User: How can an antibody grip a site made of loops and short stretches of strand, where charged side chains, nonpolar patches and exposed backbone lie close together? The target is a putative iron-sulfur protein from Pyrobaculum, or possibly one domain of it.

Target sequence: MYRVEVLWHRCRGCPHCEEATPLFKVVETSQGPKAVVRGAKAAVVGSEELYEVLKAQNRCPSGGIVIKPLRPWIIEP

Starting Fv: VH: QVQLQESGPGLVAPSQSLSITCTVSGFSLTSYDVNWVRQPPGKGLEWLGMIDPGGFTIYNSALKSRLSISKDNSKSQVFLKMNSLHTDDTARYYCARDYENAMDYWGQGTTVTVSS VL: DIVLTQSPASLSASVGETVTITCRASGNAYNNLAWYQQKQGKSPQLLVYYASNLLDGVPSRFSGSGSGTQYSLKINSLQPDDFGSYYCQHSGLPYTFGGGTKLEIK

In silico complex, binder last:
């Protein structure tokens, strides 16, 4: 299991993640478009979805998609 | 110690604007999203919107034309503005810190009454 | 936007009973579901996030479960301090709340 997070301060609202996989969508914010994953800024995905997330991450020009093993997010504060 | 405290006008006339300030302590506005939630008397909770560390906002879809959320990181303050008030906007208004897409610390709330 | 339907809208129970409150989402919530308790005249308090994670300091008699469109909050061995209102929250953007469940002591 993996925690996937979109860092909006890095996200430029490019369509690349949304085009790579339906797990991502671009939504409008007060400062322009930003990506969400499964409707949120962060989501948990399984190993079967990891390839789709990596496709989106690799296409993000600003490094705005972070993937971490599930255990670190459970421990965080 | 994490704390949030709302400060608002109390009584406001219809068609005017509402301004509420949330003062936070014990955490940085550069590290956490802050949410606004309201609760009309005797009714349920309604999420109004949020502002993230970078200053980006998302609003309740039904209210977004009347809402504005901003902040001053150096003063540890988050601001809610709502225009074109109706009597239906009478509620207790809360700010709350975001934690794992939920709200772990809440202010006491401030009551705003919209009345002629 | 995800609409949450809570049931029951109100519930009376005795101390020591086990109660279950449900929250049905209008679409797959992907475990983006939180539960809150609100006592009369107080701010809401977070109980559960990500469907089943109990916030530190919340008594273990509370538990959250569910997936997809169906989620539940269970309170084992109800205590007098547990009465009040309970809300579920969809924690995908934009956030939405369920209509609430009022838990009253018999």
């Amino acid at each position: 299991m993996y925690r996937v997070e979109v860092l909006w301060h890095r996200c430029r609202g490019c369509p690349h993640c949304e085009e790579a996989t339906p797990l991502f969508k671009v939504v409008e914010t007060s400062q322009g478009p930003k990506a969400v994953v499964r409707g949120a800024k962060a989501a948990v995905v399984g190993s079967e979805e990891l390839y789709e997330v990596l496709k989106a991450q690799n296409r993000c020009p600003s490094g705005g998609i972070v993937i971490k093993p599930l255990r670190p997010w459970i421990i965080e504060p | 110690q994490v704390q949030l405290q709302e400060s608002g006008p109390g009584l406001v006339a219809p068609s005017q604007s509402l301004s509420i300030t949330c003062t936070v302590s014990g955490f940085s506005l550069t590290s956490y999203d802050v949410n606004w939630v309201r609760q009309p008397p005797g009714k349920g909770l309604e999420w109004l919107g949020m502002i993230d560390p970078g200053g980006f906002t998302i609003y309740n879809s039904a209210l977004k034309s009347r809402l504005s959320i901003s902040k001053d990181n150096s003063k540890s303050q988050v601001f809610l503005k709502m225009n074109s008030l109706h009597t239906d906007d009478t509620a207790r208004y809360y700010c709350a810190r975001d934690y794992e897409n939920a709200m772990d610390y809440w202010g006491q709330g401030t009551t705003v009454t919209v009345s002629s | 936007d995800i609409v949450l339907t809570q049931s029951p809208a109100s519930l009376s129970a005795s101390v020591g009973e086990t109660v279950t409150i449900t929250c049905r989402a209008s679409g797959n919530a992907y475990n983006n579901l939180a539960w809150y308790q609100q006592k009369q005249g107080k701010s809401p308090q977070l109980l559960v996030y990500y469907a089943s994670n109990l916030l530190d300091g919340v008594p273990s008699r509370f538990s959250g479960s569910g997936s997809g469109t169906q989620y539940s909050l269970k309170i084992n061995s109800l205590q007098p301090d547990d009465f009040g209102s309970y809300y579920c929250q969809h924690s995908g953007l934009p956030y939405t709340f369920g209509g609430g469940t009022k838990l009253e002591i018999k």

Model: Polar groups that give up water need new partners, while nonpolar surfaces need a close fit. The starting Fv has no reliably predicted way of docking. Every structure here, and every gain or loss, is a computational estimate rather than a measurement. Numbering runs sequentially along each chain; antibody residues carry VH or VL, and the others belong to the target.

User: What does VL Y30D+N32Q do in CDR-L1?

Model: Predicted affinity rises sharply, and this becomes the working design. A defined complex appears, with VL D30 lying against R38 in a salt bridge. VL Q32 also rests on R38 and hydrogen-bonds to the backbone of R38 and A42. An opposite charge and a longer amide plausibly suit this patch, though the step cannot divide the credit.

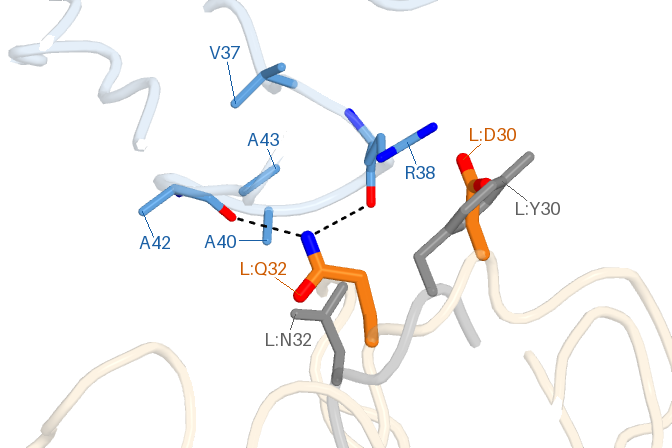
VL Y30D+N32Q near R38 and A42, with old side chains gray, new ones orange and target residues blue. Dashes in these pictures mark polar contacts in a single prediction; the text goes by what most predictions agree on, which may be fewer bonds.

User: What about VH G55N + VL D30I?

Model: It scores far below the working design, with no dependable docking. Isoleucine cannot keep the salt bridge to R38, and asparagine may crowd CDR-H2 where VH G55 only grazes S30 and Q31.

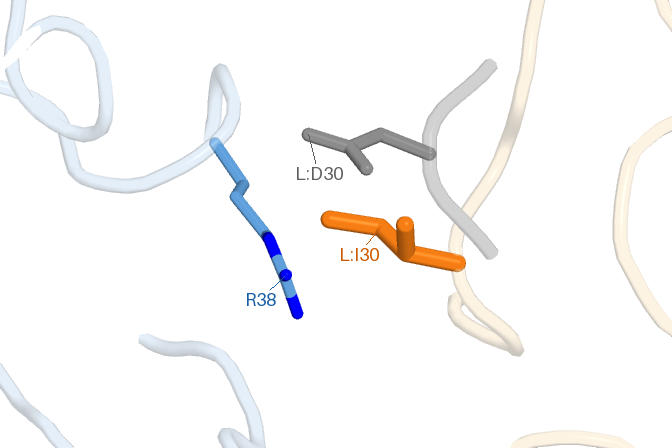
VL D30I beside R38.

User: And VH I58R + VL L93M?

Model: By the model, this is much less likely to bind. In the working design, VH I58 in CDR-H2 and VL L93 in CDR-L3 both lean on W8, the former also on T29. The variant cannot be placed reliably, perhaps because a charged arginine and a flexible methionine fit the tryptophan ring poorly.

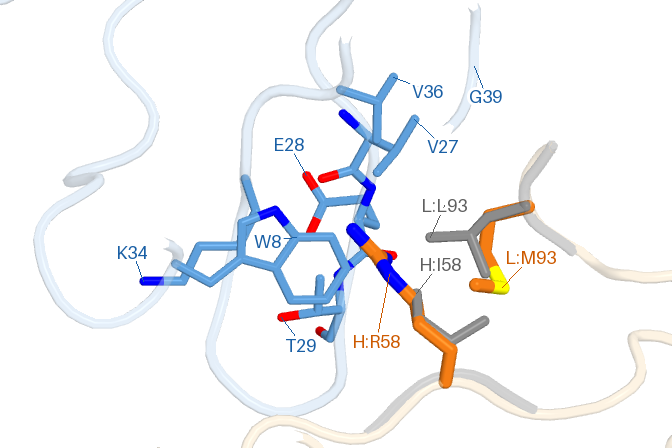
VH I58R + VL L93M overlaid on the earlier design's pose, near W8, T29 and G39.

User: How does VL D30Y+Q32S fare?

Model: Predicted affinity falls steeply, and the binding mode becomes uncertain. Tyrosine lacks the charge that pairs with R38, while serine is probably too short to reach the backbone of both R38 and A42.

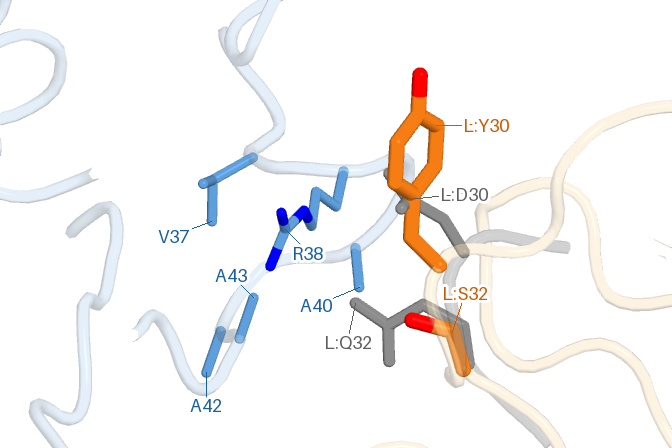
VL D30Y+Q32S near R38, A40 and A42.

User: What happens with VL Q32N+L93P?

Model: It underperforms badly in silico, although it still docks. VL N32 keeps the hydrogen bond to the R38 backbone and touches A40, but loses A42. VL P93 contacts W8 and V36, yet the leucine's backbone hydrogen bond with G39 is gone, possibly because proline has no amide hydrogen.

The effects reach the other chain. VH D52 trades its K41 salt bridge for a hydrogen bond to the H9 backbone, and VH T57 loses hydrogen bonds to S30 while bonding to Q31. The new contacts apparently do not repay the losses.

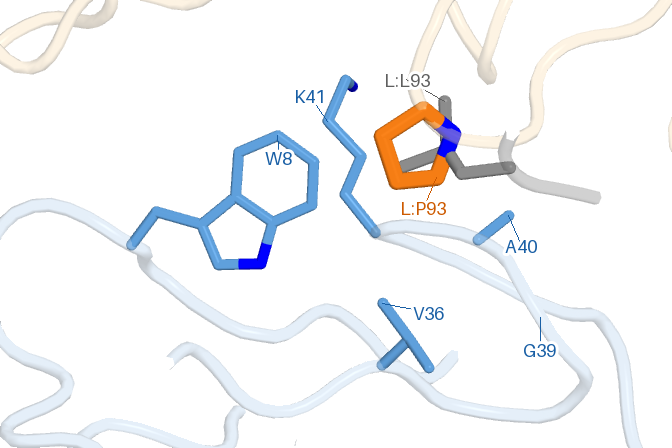
VL L93P near W8, V36 and G39.

User: Suppose the step is VH D52I+F56S, in CDR-H2?

Model: Predicted affinity decreases greatly, and no clear complex emerges. The mutations remove both the carboxylate facing K41 and the ring lying against W8, Q31 and K34. Either loss could be responsible.

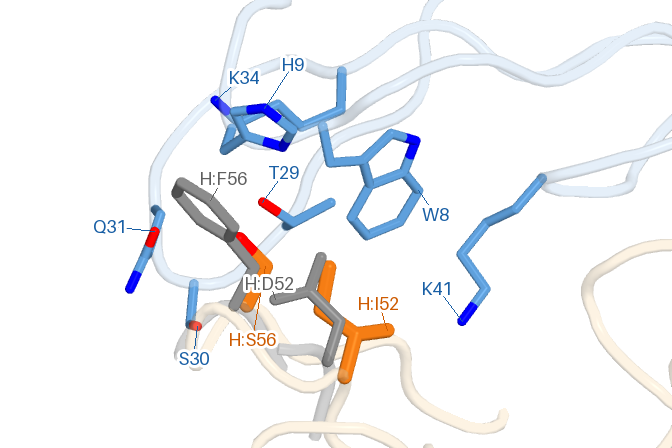
VH D52I+F56S near W8, Q31, K34 and K41.

User: What of VH I58S + VL Q32D?

Model: This pair scores far below the working design and has no settled orientation. Serine offers little surface to W8 and T29. Aspartate, unlike glutamine, cannot donate a side-chain hydrogen bond, so it probably partners the R38 and A42 backbone poorly.

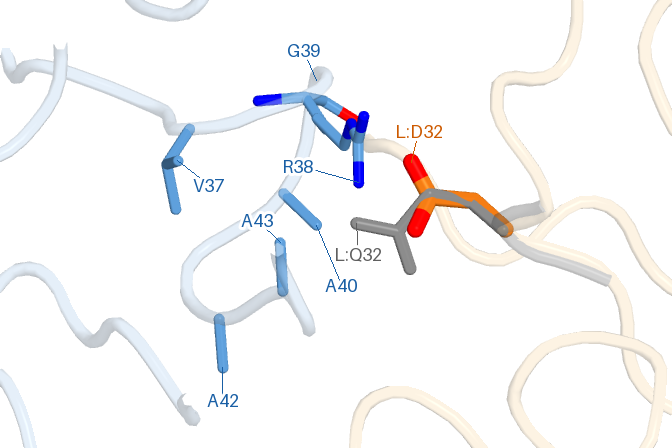
VL Q32D overlaid on the earlier design's pose, near R38 and A42.

User: And VH I58V + VL L93R?

Model: Binding is much less likely, by the model, which finds no convincing placement. Valine trims one nonpolar contact with W8 while arginine puts a charge at another, which may loosen the packing around the ring.

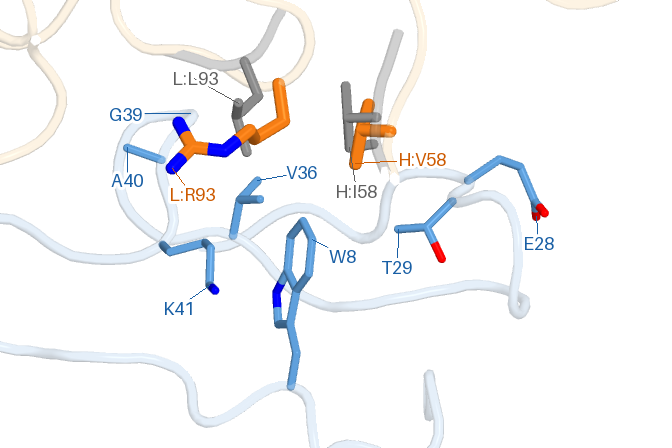
VH I58V + VL L93R near W8, T29 and G39.

User: What comes of VH N101E + VL D30Y?

Model: Predicted affinity falls a long way, leaving the geometry unresolved. VH N101 in CDR-H3 hydrogen-bonds to the A42 backbone, a role glutamate may not fill. The VL mutation again removes the charge opposite R38, so the glutamate's own cost is unknown.

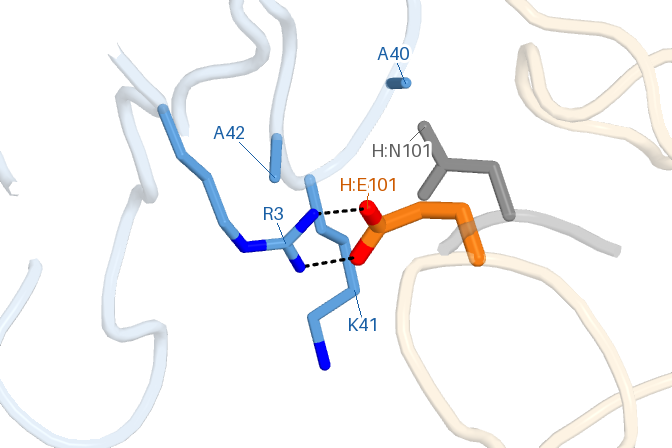
VH N101E near R3, K41 and A42.

User: How about VH I58E+E100Q?

Model: In silico it underperforms by a wide margin, without a trustworthy structure. VH E100 in CDR-H3 forms a salt bridge with R3, which neutral glutamine cannot keep. Meanwhile a carboxylate replaces the hydrocarbon against W8. Net charge is unchanged, suggesting that the placement of an acid matters.

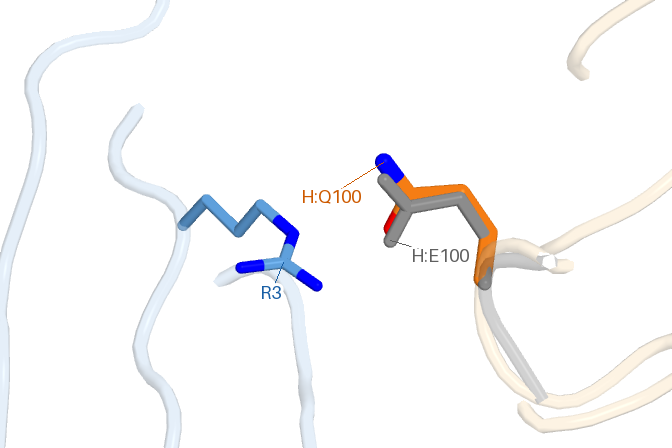
VH E100Q overlaid on the earlier design's pose, beside R3.

User: What does VH D52E+I58V give?

Model: A large decrease in predicted affinity, with no firm docking. Both mutations preserve chemical class, so size may be the issue: a longer acid could misalign with K41, and a smaller branch could leave a gap by W8 and T29.

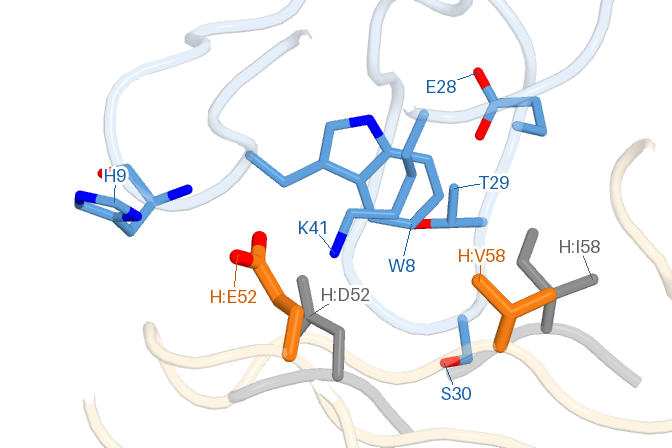
VH D52E+I58V near W8, T29 and K41.

User: And VH G54N+F56P?

Model: It scores far above the working design and replaces it, keeping VL Y30D+N32Q. VH G54 has no steady contact, whereas VH N54 brushes H9 and Q31. VH P56 retains the phenylalanine's packing with W8 and Q31 but gives up K34, and VH N101 now also rests on A40.

These modest differences do not explain so large a gain. Proline may stiffen CDR-H2 in a useful shape, but neither mutation is tested alone.

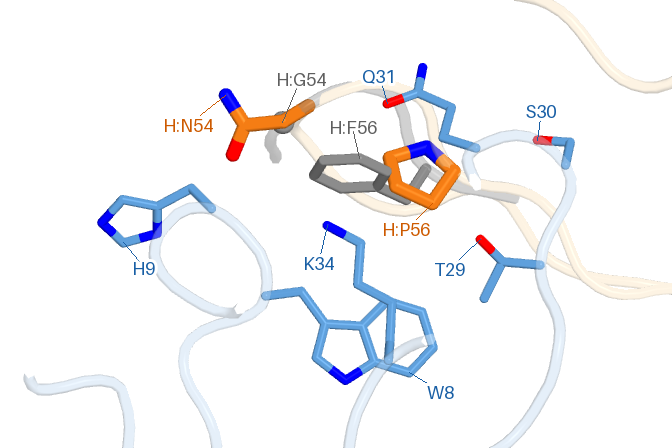
VH G54N+F56P near W8, H9, Q31 and K34.

User: From there, what does VH D52Y+T57H do?

Model: Predicted affinity falls heavily, and the complex loses definition. In the working design, VH D52 touches W8 and pairs with K41, while VH T57 hydrogen-bonds to S30 through both backbone and side chain. The acid is lost, and bulky rings probably disturb this close polar fit.

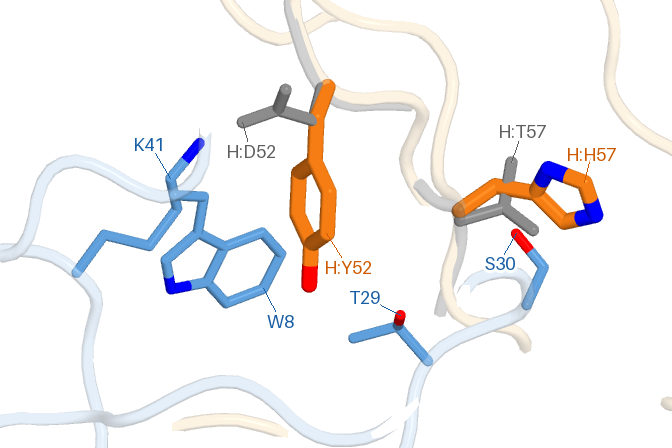
VH D52Y+T57H overlaid on the earlier design's pose, near W8, S30 and K41.

User: What about VH G55W + VL G92P?

Model: The model rates it far less likely to bind and cannot position it with confidence. VH G55 skims S30 and Q31, as VL G92 in CDR-L3 does G39 and A40. These glycines may supply clearance or backbone angles that tryptophan and proline cannot.

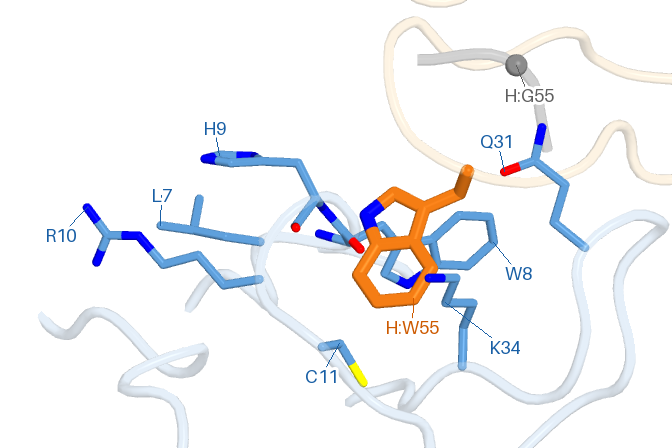
VH G55W overlaid on the earlier design's pose, near W8, H9 and Q31.

User: How does VL D30Y+Q32N compare?

Model: It scores far below the working design. VL Y30 still lies against R38 but makes no salt bridge, and VL N32 bonds to the backbone of R38 but not A42. Packing of VH N101 with A40 and of VL Y50 with A43 also disappears. This reverses the first step, so that pair still matters with the altered CDR-H2.

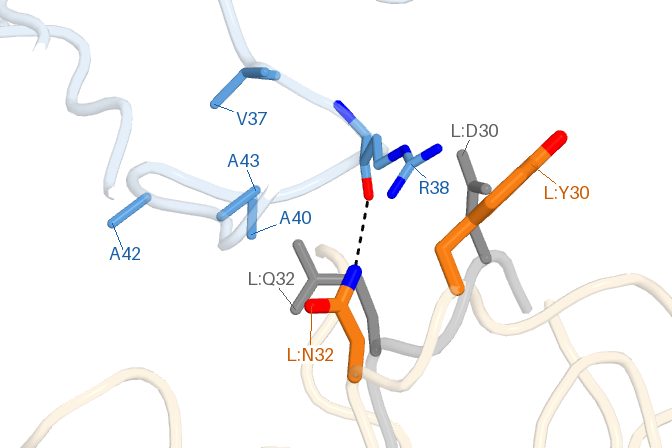
VL D30Y+Q32N near R38, A40, A42 and A43.

User: Which design comes out best overall, and what does this target want?

Model: The best carries VH G54N+F56P and VL Y30D+N32Q. It far outperforms the start in silico and has a confidently predicted interface.

Final Fv: VH: QVQLQESGPGLVAPSQSLSITCTVSGFSLTSYDVNWVRQPPGKGLEWLGMIDPNGPTIYNSALKSRLSISKDNSKSQVFLKMNSLHTDDTARYYCARDYENAMDYWGQGTTVTVSS VL: DIVLTQSPASLSASVGETVTITCRASGNADNQLAWYQQKQGKSPQLLVYYASNLLDGVPSRFSGSGSGTQYSLKINSLQPDDFGSYYCQHSGLPYTFGGGTKLEIK

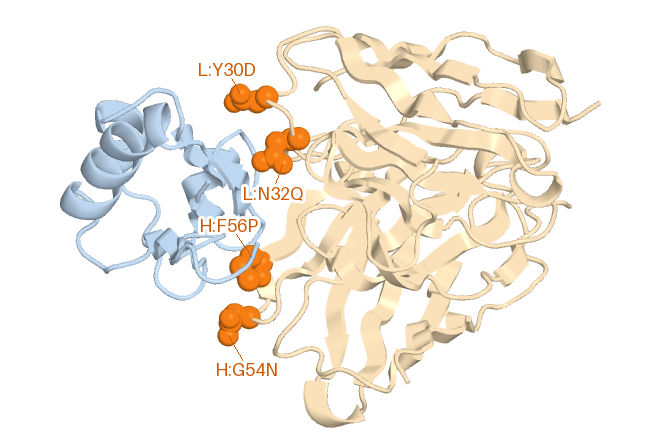
The whole final complex, with the target pale blue, the binder pale orange and side chains that differ from the start as orange spheres.

The predictions favor acids placed opposite the target's basic residues: VL D30 at R38, VH D33 and VH D52 at K41, and VH E100 at R3. They favor nonpolar side chains around W8, supplied by VH P56, VH I58 and VL L93, with the ring of VL Y50 covering A43 and V44. Neutral hydrogen-bonding groups complete the fit: VL Q32 reaches the backbone of R38 and A42, VH N101 that of A42, and VH T57 holds S30.

They disfavor designs that remove those acids, put charge at VH 58 or VL 93, shorten VL Q32, or replace the glycines at VH 55 and VL 92. Because the mutations come in pairs, these single-position preferences are inferences, and the roles of VH D33 and VL Y50 rest on modelled contacts alone.